Interviewer: The target is the flagellar protein FliT from Bacillaceae: MTKYTAIYKGTQELHAHLSKPMPTDDTRDTYIETVTDMLAAREELLVGVEPPSNDDEEVVAKEIVEMNKVIQMKLKIFQGIIQQDINKLKHRKKSGQKYENPYDGPTTDGIFFDSKK

The starting binder is a nanobody: EVQLVESGGGVVQPGRSLRLSCAASGFTISSYGMHWVRQAPGKGLEWIGWISSGGSTDYNPSLKSLVTISRDDSTNTLYLQMNSLRAEDTAIYYCARGIMLGKYSLILYWGKGTLVTVSS

Here is the predicted structure of the unmutated complex.
Amino acid sequence: MTKYTAIYKGTQELHAHLSKPMPTDDTRDTYIETVTDMLAAREELLVGVEPPSNDDEEVVAKEIVEMNKVIQMKLKIFQGIIQQDINKLKHRKKSGQKYENPYDGPTTDGIFFDSKK
Amino acid sequence: EVQLVESGGGVVQPGRSLRLSCAASGFTISSYGMHWVRQAPGKGLEWIGWISSGGSTDYNPSLKSLVTISRDDSTNTLYLQMNSLRAEDTAIYYCARGIMLGKYSLILYWGKGTLVTVSS
């Protein structure tokens, strides 16, 4: 139960954070870092988690999974925005050496944040 | 950074077999649960099955006789073997890293997907 409650809280916080639009100003890096930190913290909580052992845990597990579907959808949209910005930078200042075609897309799907560049 | 890249999709004839690959980077696949999920045109996501960190597999009952999930730890690669393909198996196939919470799949990372088209 305690571990399921902690995972629920971490999932709920991440869901709430992602409900805020991604900033376009100088706070954008902080927003992305917070998402990354929340994801890492939740992964730590999932280490060694066992299947639900009672009805209360089963309800919580279902709620976690439902919130996570929304989280994953928002993260995919968010990742698409970041990739567009990287491509724009490659075109303008530092992108002369890199491709922008679909073949550059091997970096596109996993949920990650490029905190450099 | 976690990346998952699917490959092996394409156009195949009904009744044929196809093996999809998923190259993982940024983590060791044997340390996590790995899933295959698909989405047919105009449909929702359908869970195919998973392989646990310990190597145990479990499958969607409706697909169990047609699919096999395996992994190669030395190449950090996940596989989906599909047999007796039908037109209804036309879909984008995604590999994913996640965990099972009982009967519920908690997906944490997704690949970009690979398209499989089953057509004569």

Where do they meet?

Designer: On a mostly helical surface, through the binder's CDR3 loop. Binder Ile99, Leu101, Tyr104, Leu106 and Leu108 cover a hydrophobic patch formed by target Tyr4, Leu46, Val49, Ala61, Ile64 and Val65. Binder Arg97 forms a salt bridge with target Glu43, to which binder Tyr109 hydrogen-bonds, and the backbone of binder Ile107 hydrogen-bonds to target Asn68 and Gln72. Numbering runs sequentially along each chain, not by an antibody scheme. All structures and binding effects here are computed, with nothing measured at the bench.

Interviewer: What happens when the binder takes p.Gly102Phe and p.Leu108Tyr?

Designer: That mutant is a far poorer predicted binder than the start. Gly102 originally skims target Pro51 and Pro52, while Leu108 rests on target Leu46. Two aromatic rings may crowd those spots, but the mutant has no reliable placement to inspect.

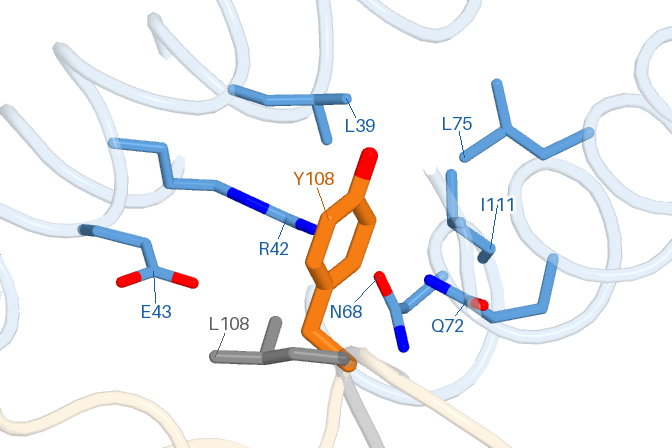
Mutation p.Leu108Tyr, overlaid on the starting pose near target Arg42, Glu43 and Gln72, with the old side chain gray, the new one orange and target residues blue. Here and below, any dashes link polar atoms that lie close in one sampled model; the description keeps to bonds found in a majority of the models.

Interviewer: And p.Leu106Phe with p.Leu108Tyr?

Designer: Also a far poorer predicted binder than the start, with no clear docking position. Leu106 normally nestles among target Leu46, Ile64, Val65 and Asn68. Phenylalanine is hydrophobic too, but its flat ring may fit badly where a branched chain sits.

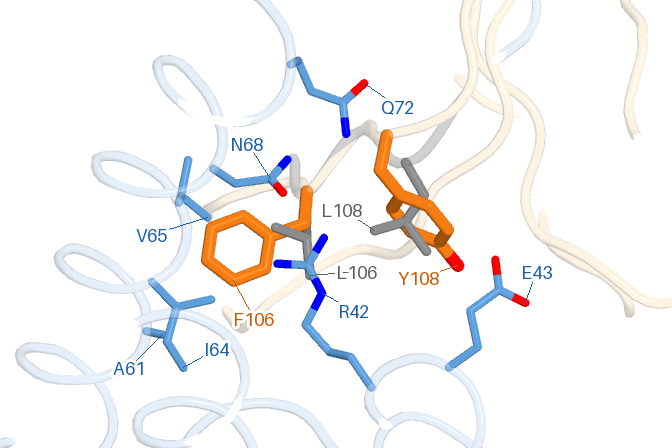
Mutations p.Leu106Phe and p.Leu108Tyr, overlaid on the starting pose near target Glu43, Ile64 and Asn68.

Interviewer: How about p.Lys103Asn and p.Leu108Met?

Designer: They give a far poorer predicted binder, whose placement is uncertain. Lys103 only grazes target Glu58, though its charge may still help. Flexible methionine may also cover target Leu46 less snugly than leucine.

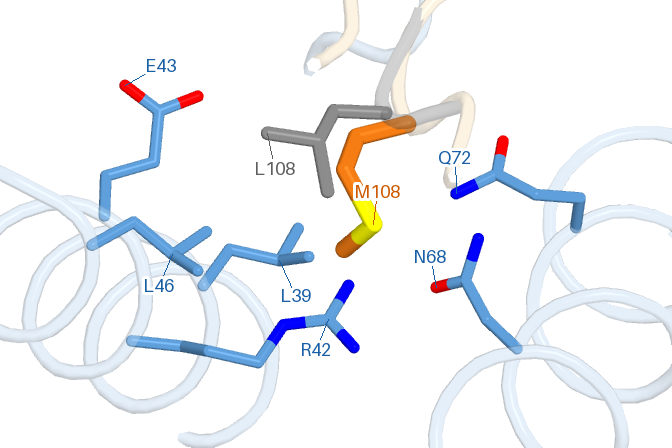
Mutation p.Leu108Met, overlaid on the starting pose near target Glu43, Leu46 and Gln72.

Interviewer: What do p.Ser52Glu and p.Gly102Phe do?

Designer: The result is a far poorer predicted binder, without a dependable pose. Ser52, in CDR2, has no lasting target contact, so suspicion falls on replacing the tiny glycine beside the target's prolines. Neither mutation is tested alone, however.

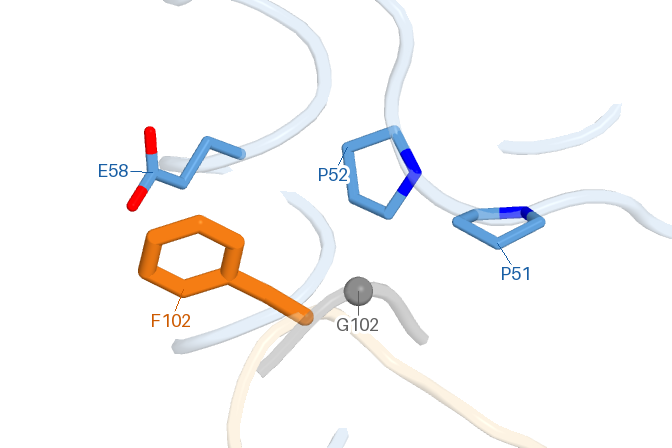
Mutation p.Gly102Phe beside target Pro51, Pro52 and Glu58.

Interviewer: And p.Arg97Lys with p.Ser105Pro?

Designer: This is a better predicted binder and becomes the current lead, carrying both mutations forward. Lys97 keeps the salt bridge to target Glu43. Where Ser105 brushed target Val65, Pro105 lies against target Phe113. The nanobody shifts, bringing its Leu45 onto target Pro106 and Ile111, and its Leu101 onto target Ile64. Proline may stiffen the loop helpfully, but either mutation could be responsible.

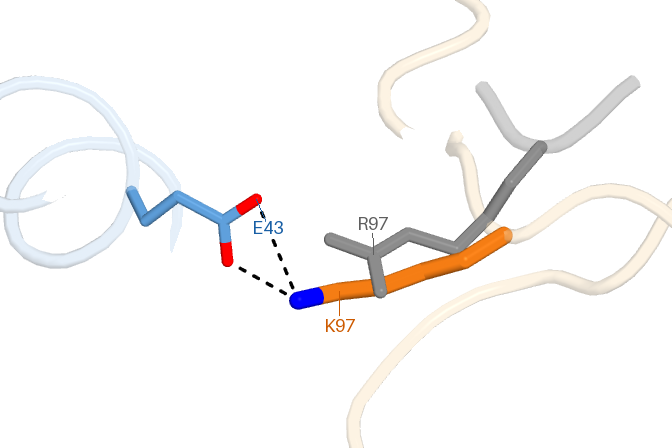
Mutation p.Arg97Lys beside target Glu43.

Interviewer: On that background, what about p.Lys103Leu and p.Leu108Val?

Designer: Against the current lead, it is a far poorer predicted binder and cannot be placed reliably. In the lead, Leu108 touches target Leu46 and its backbone hydrogen-bonds to target Gln72. Valine may be too short there, and the positive charge near target Glu58 is gone too.

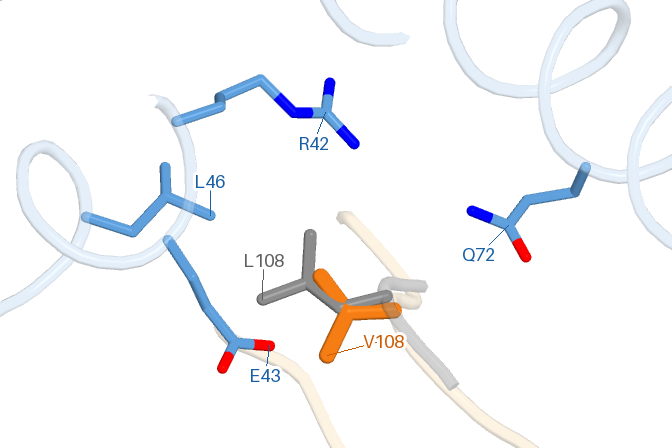
Mutation p.Leu108Val near target Glu43, Leu46 and Gln72.

Interviewer: How does p.Lys97Asn with p.Tyr109Leu fare?

Designer: It is a far poorer predicted binder. Short, neutral Asn97 loses the salt bridge to target Glu43. Position 109 trades faint contact with target Leu39 and Glu43 for faint contact with target Gly110. The binder moves, and its Leu45 and Tyr94 leave target Pro106. The missing charge pair is a plausible cause.

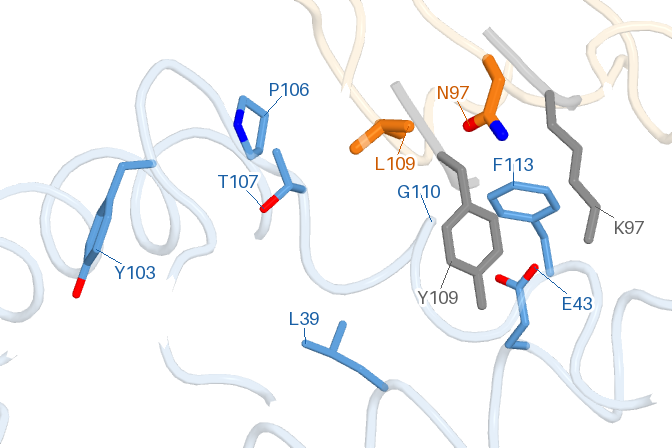
Mutations p.Lys97Asn and p.Tyr109Leu with target Leu39, Glu43 and Gly110.

Interviewer: What about p.Ile99Val and p.Tyr109Asp?

Designer: Together they make a better predicted binder, so both join the current lead. Ile99 was touching only target Leu46, whereas the smaller Val99 also meets target Val49, perhaps fitting more neatly. Yet Asp109 replaces a marginal tyrosine contact with a negative charge near target Glu43, and binder Lys112 loses its salt bridge to target Asp104. The contacts don't fully explain the gain.

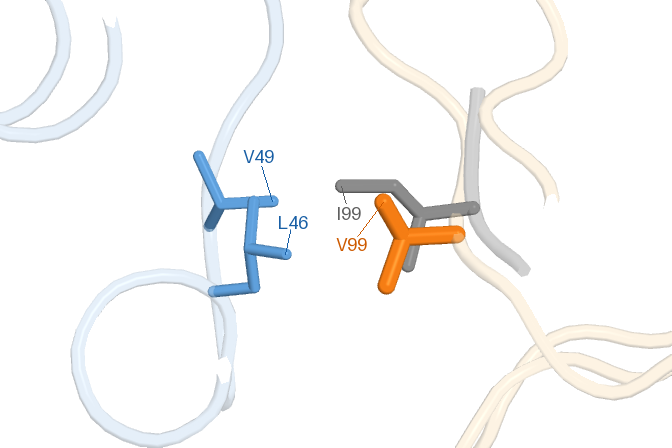
Mutation p.Ile99Val beside target Leu46 and Val49.

Interviewer: And p.Gly33Ala with p.Leu101Val?

Designer: That is a far poorer predicted binder than the updated lead, with its docking unresolved. Gly33, in CDR1, makes no consistent contact, but Leu101 reaches among target Tyr4, Val49, Ala61 and Ile64. Valine, one carbon shorter, may underfill that hydrophobic pocket.

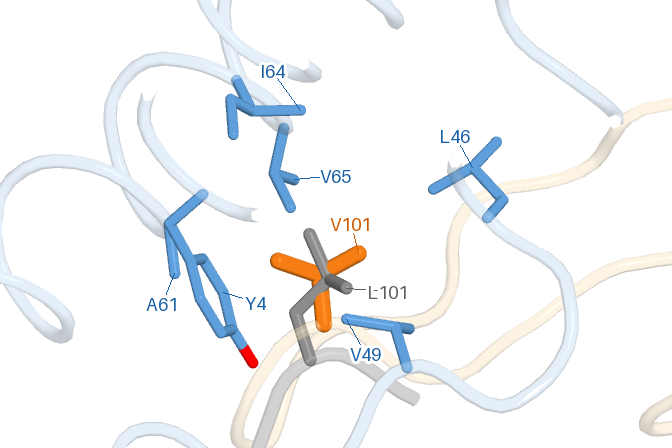
Mutation p.Leu101Val among target Tyr4, Val49, Ala61 and Ile64.

Interviewer: What comes of p.Val99Ile and p.Leu106His?

Designer: A far poorer predicted binder, lacking a trustworthy pose. Isoleucine already sat against target Leu46 in earlier designs, so histidine is the likelier culprit. It puts a polar ring where leucine meets target Leu46, Ile64 and Val65.

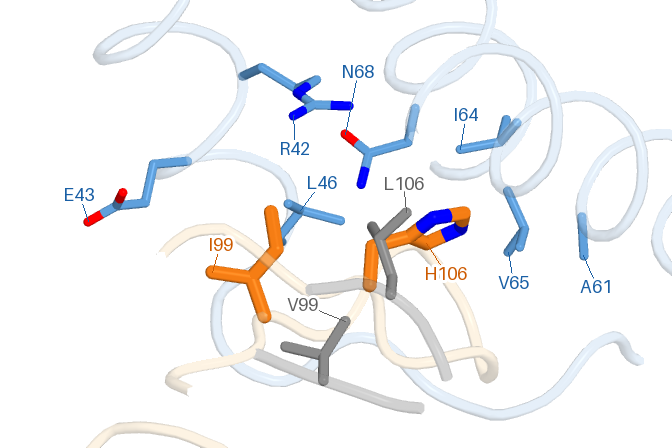
Mutations p.Val99Ile and p.Leu106His, overlaid on the lead's pose near target Leu46, Ile64 and Val65.

Interviewer: How about p.Tyr32Phe with p.Leu108His?

Designer: This mutant, too, is a far poorer predicted binder, and its position is unclear. In the current lead, binder Tyr32 and Leu108 both lean on target Glu43, with Tyr32 also hydrogen-bonding to it. Phenylalanine lacks tyrosine's hydroxyl, and histidine may be a poor partner for target Leu46.

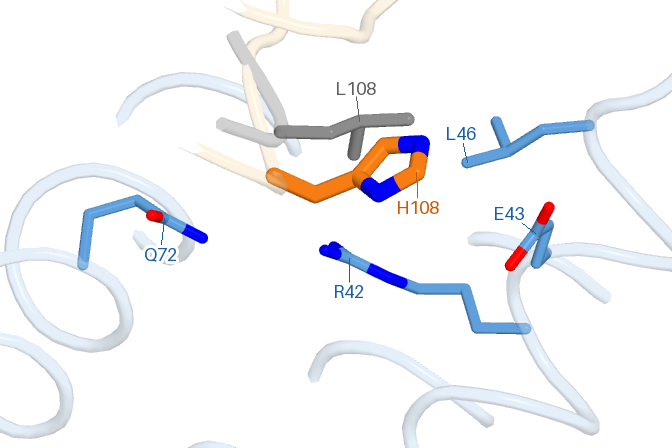
Mutation p.Leu108His near target Glu43, Leu46 and Gln72.

Interviewer: And p.Leu101Met with p.Leu106Val?

Designer: They yield a far poorer predicted binder. Met101 keeps leucine's partners and adds target Leu46, but Val106 no longer reaches target Ile64 or Val65. As the binder shifts, its Val99 leaves target Val49 and its Leu108 loses target Leu46 and Gln72. New contacts, including a hydrogen bond from binder Trp110 to target Gln72, apparently cannot replace that central packing.

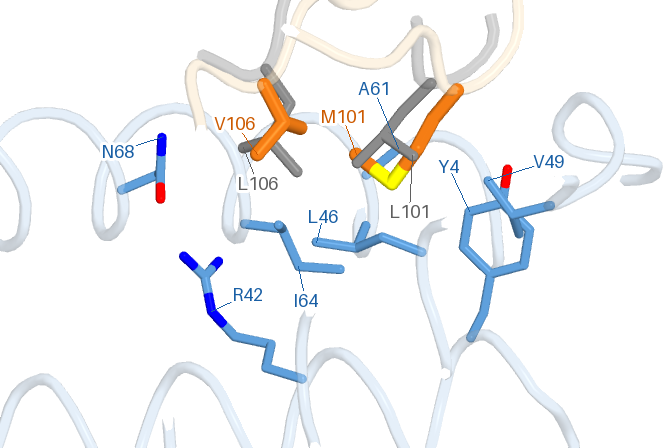
Mutations p.Leu101Met and p.Leu106Val among target Tyr4, Leu46, Ile64 and Asn68.

Interviewer: What do p.Tyr59Gln and p.Tyr104Asp give?

Designer: A poorer predicted binder, though the drop is less steep. Position 59 stays out of steady contact either way. Tyr104 hydrogen-bonds to target Glu58 and lies across target Ala61, Lys62 and Val65. Asp104 gains a salt bridge to that lysine but packs only against the valine, suggesting that the ring's broad coverage is worth more than the charge pair.

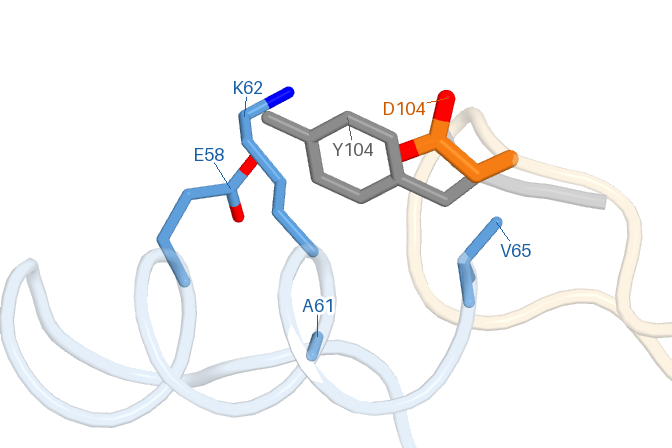
Mutation p.Tyr104Asp beside target Glu58, Ala61, Lys62 and Val65.

Interviewer: And p.Tyr104Phe with p.Pro105Asp?

Designer: Here the mutant is a far poorer predicted binder. Phe104 keeps the ring packing but loses the hydrogen bond to target Glu58. Pro105 only brushes target Val65 in the current lead, as does its replacement. The binder repositions, losing contacts that include its Tyr32 hydrogen bond to target Glu43. The missing hydroxyl, a looser loop or the added charge could each contribute.

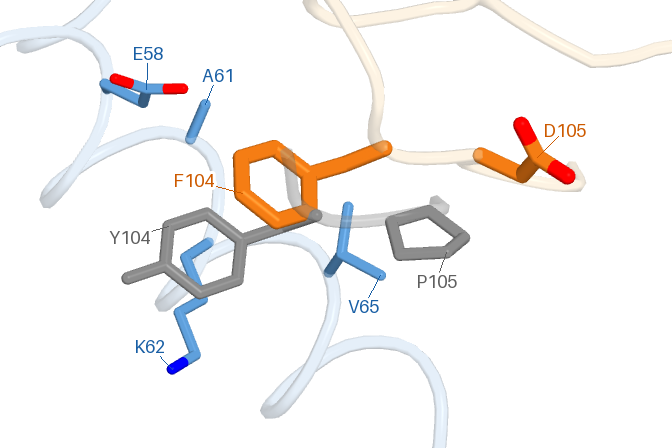
Mutations p.Tyr104Phe and p.Pro105Asp beside target Glu58, Lys62 and Val65.

Interviewer: What about p.Leu101Val and p.Ile107Leu?

Designer: That pair makes a far poorer predicted binder, with no convincing placement. Ile107 holds target Asn68 through its backbone, which leucine could in principle do too. Val101 recurring in a poor mutant supports the idea that it falls short in the pocket by target Tyr4.

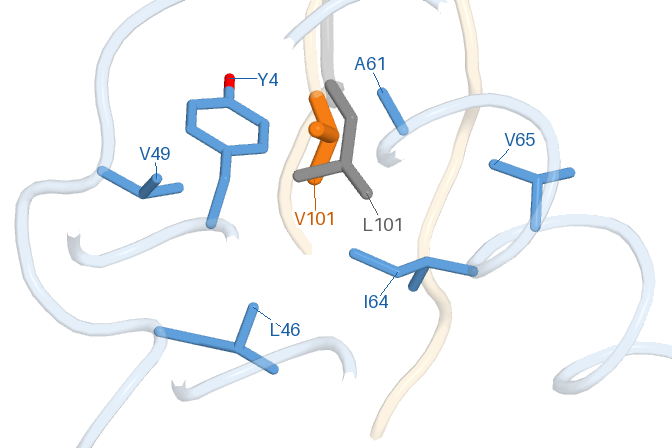
Mutation p.Leu101Val near target Tyr4, Leu46, Val49 and Ile64.

Interviewer: How do p.Tyr32His and p.Leu108Tyr compare?

Designer: Beside the current lead, this is a far poorer predicted binder. His32 scarcely reaches target Glu43 and loses the hydrogen bond. Tyr108 still covers target Glu43 and Leu46, but its backbone bond to target Gln72 disappears. Packing alone seems insufficient without those polar anchors.

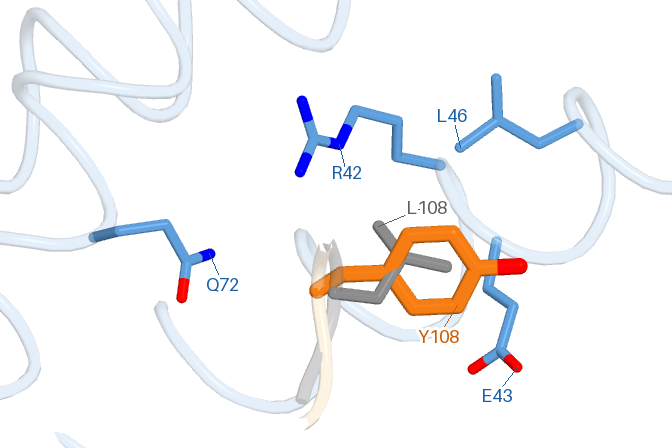
Mutation p.Leu108Tyr near target Glu43, Leu46 and Gln72.

Interviewer: And p.Leu101Phe with p.Ile107Phe?

Designer: Again a far poorer predicted binder, with no well-defined complex. One ring may overfill the pocket between target Tyr4 and Ile64, while the other might disturb the backbone that bonds to target Asn68.

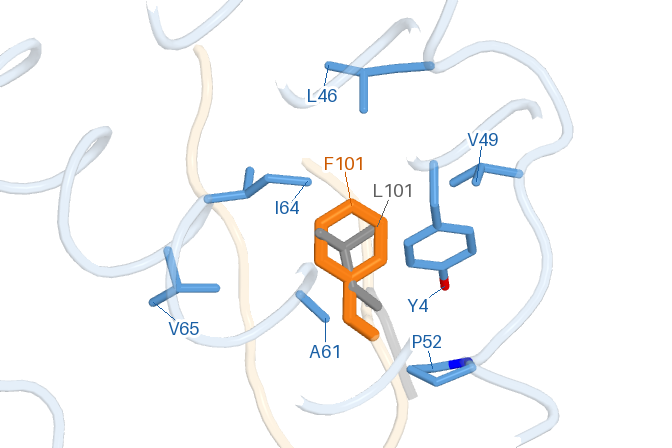
Mutation p.Leu101Phe among target Tyr4, Val49, Ala61 and Ile64.

Interviewer: What happens with p.Tyr32Arg and p.Gly102Ile?

Designer: The mutant is a far poorer predicted binder. Arginine could conceivably replace tyrosine's hydrogen bond to target Glu43 with a salt bridge, but no credible pose supports that. Gly102 passes close to target Tyr4, Pro51 and Pro52, where isoleucine, like phenylalanine, may be too bulky or restrict the loop's bend.

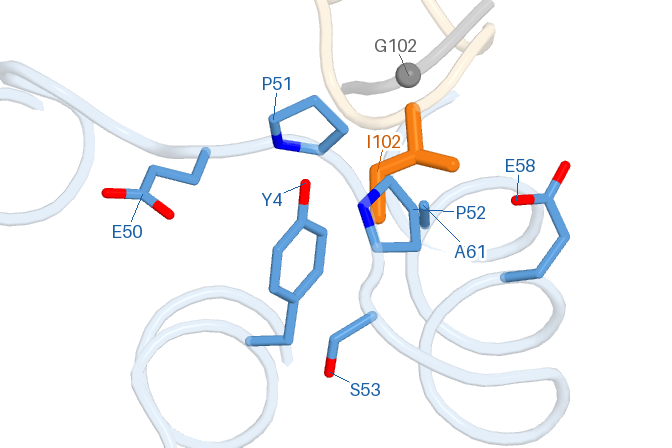
Mutation p.Gly102Ile, overlaid on the lead's pose near target Tyr4, Pro51 and Pro52.

Interviewer: How about p.Leu101Glu and p.Leu106Tyr?

Designer: They produce a far poorer predicted binder, whose contacts cannot be read with confidence. Both leucines normally face nonpolar surface around target Ile64. Burying glutamate's charge is probably costly, and tyrosine may be too large.

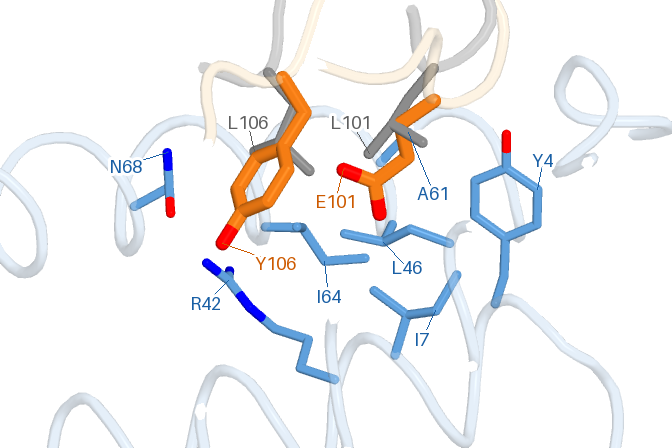
Mutations p.Leu101Glu and p.Leu106Tyr, overlaid on the lead's pose near target Tyr4, Leu46 and Ile64.

Interviewer: Which design is best overall?

Designer: The one carrying p.Arg97Lys, p.Ile99Val, p.Ser105Pro and p.Tyr109Asp. It is a far better predicted binder than the start, with an interface modelled at moderate confidence. Its sequence is: EVQLVESGGGVVQPGRSLRLSCAASGFTISSYGMHWVRQAPGKGLEWIGWISSGGSTDYNPSLKSLVTISRDDSTNTLYLQMNSLRAEDTAIYYCAKGVMLGKYPLILDWGKGTLVTVSS

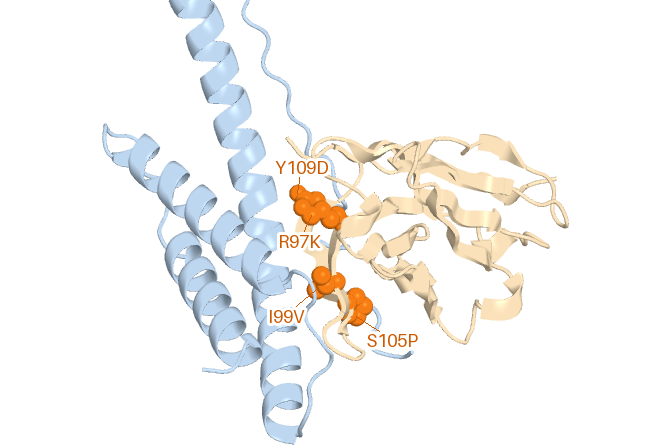
The whole final complex, with the target pale blue, the binder pale orange and side chains that differ from the start as orange spheres.

Interviewer: So what does this target want from a binder?

Designer: The predictions favor closely fitted aliphatic side chains on its hydrophobic patch: binder Val99 on target Leu46 and Val49, binder Leu101 in the pocket by target Tyr4, binder Leu106 against target Ile64 and Val65, and binder Leu108 on target Leu46.

Around that core, they favor polar anchors. Target Glu43 takes a positive charge from binder position 97 and a hydrogen bond from binder Tyr32. Binder Tyr104 combines ring packing with a bond to target Glu58, while the binder backbone at 107 and 108 holds target Asn68 and Gln72. Binder Gly102 and Pro105 may help shape the loop.

Because mutations come in pairs, each individual preference is an inference. With that limit, the predictions argue against resizing the three leucines or making them polar, adding bulk at 102, removing the charge at 97, or giving up either anchoring tyrosine's hydroxyl.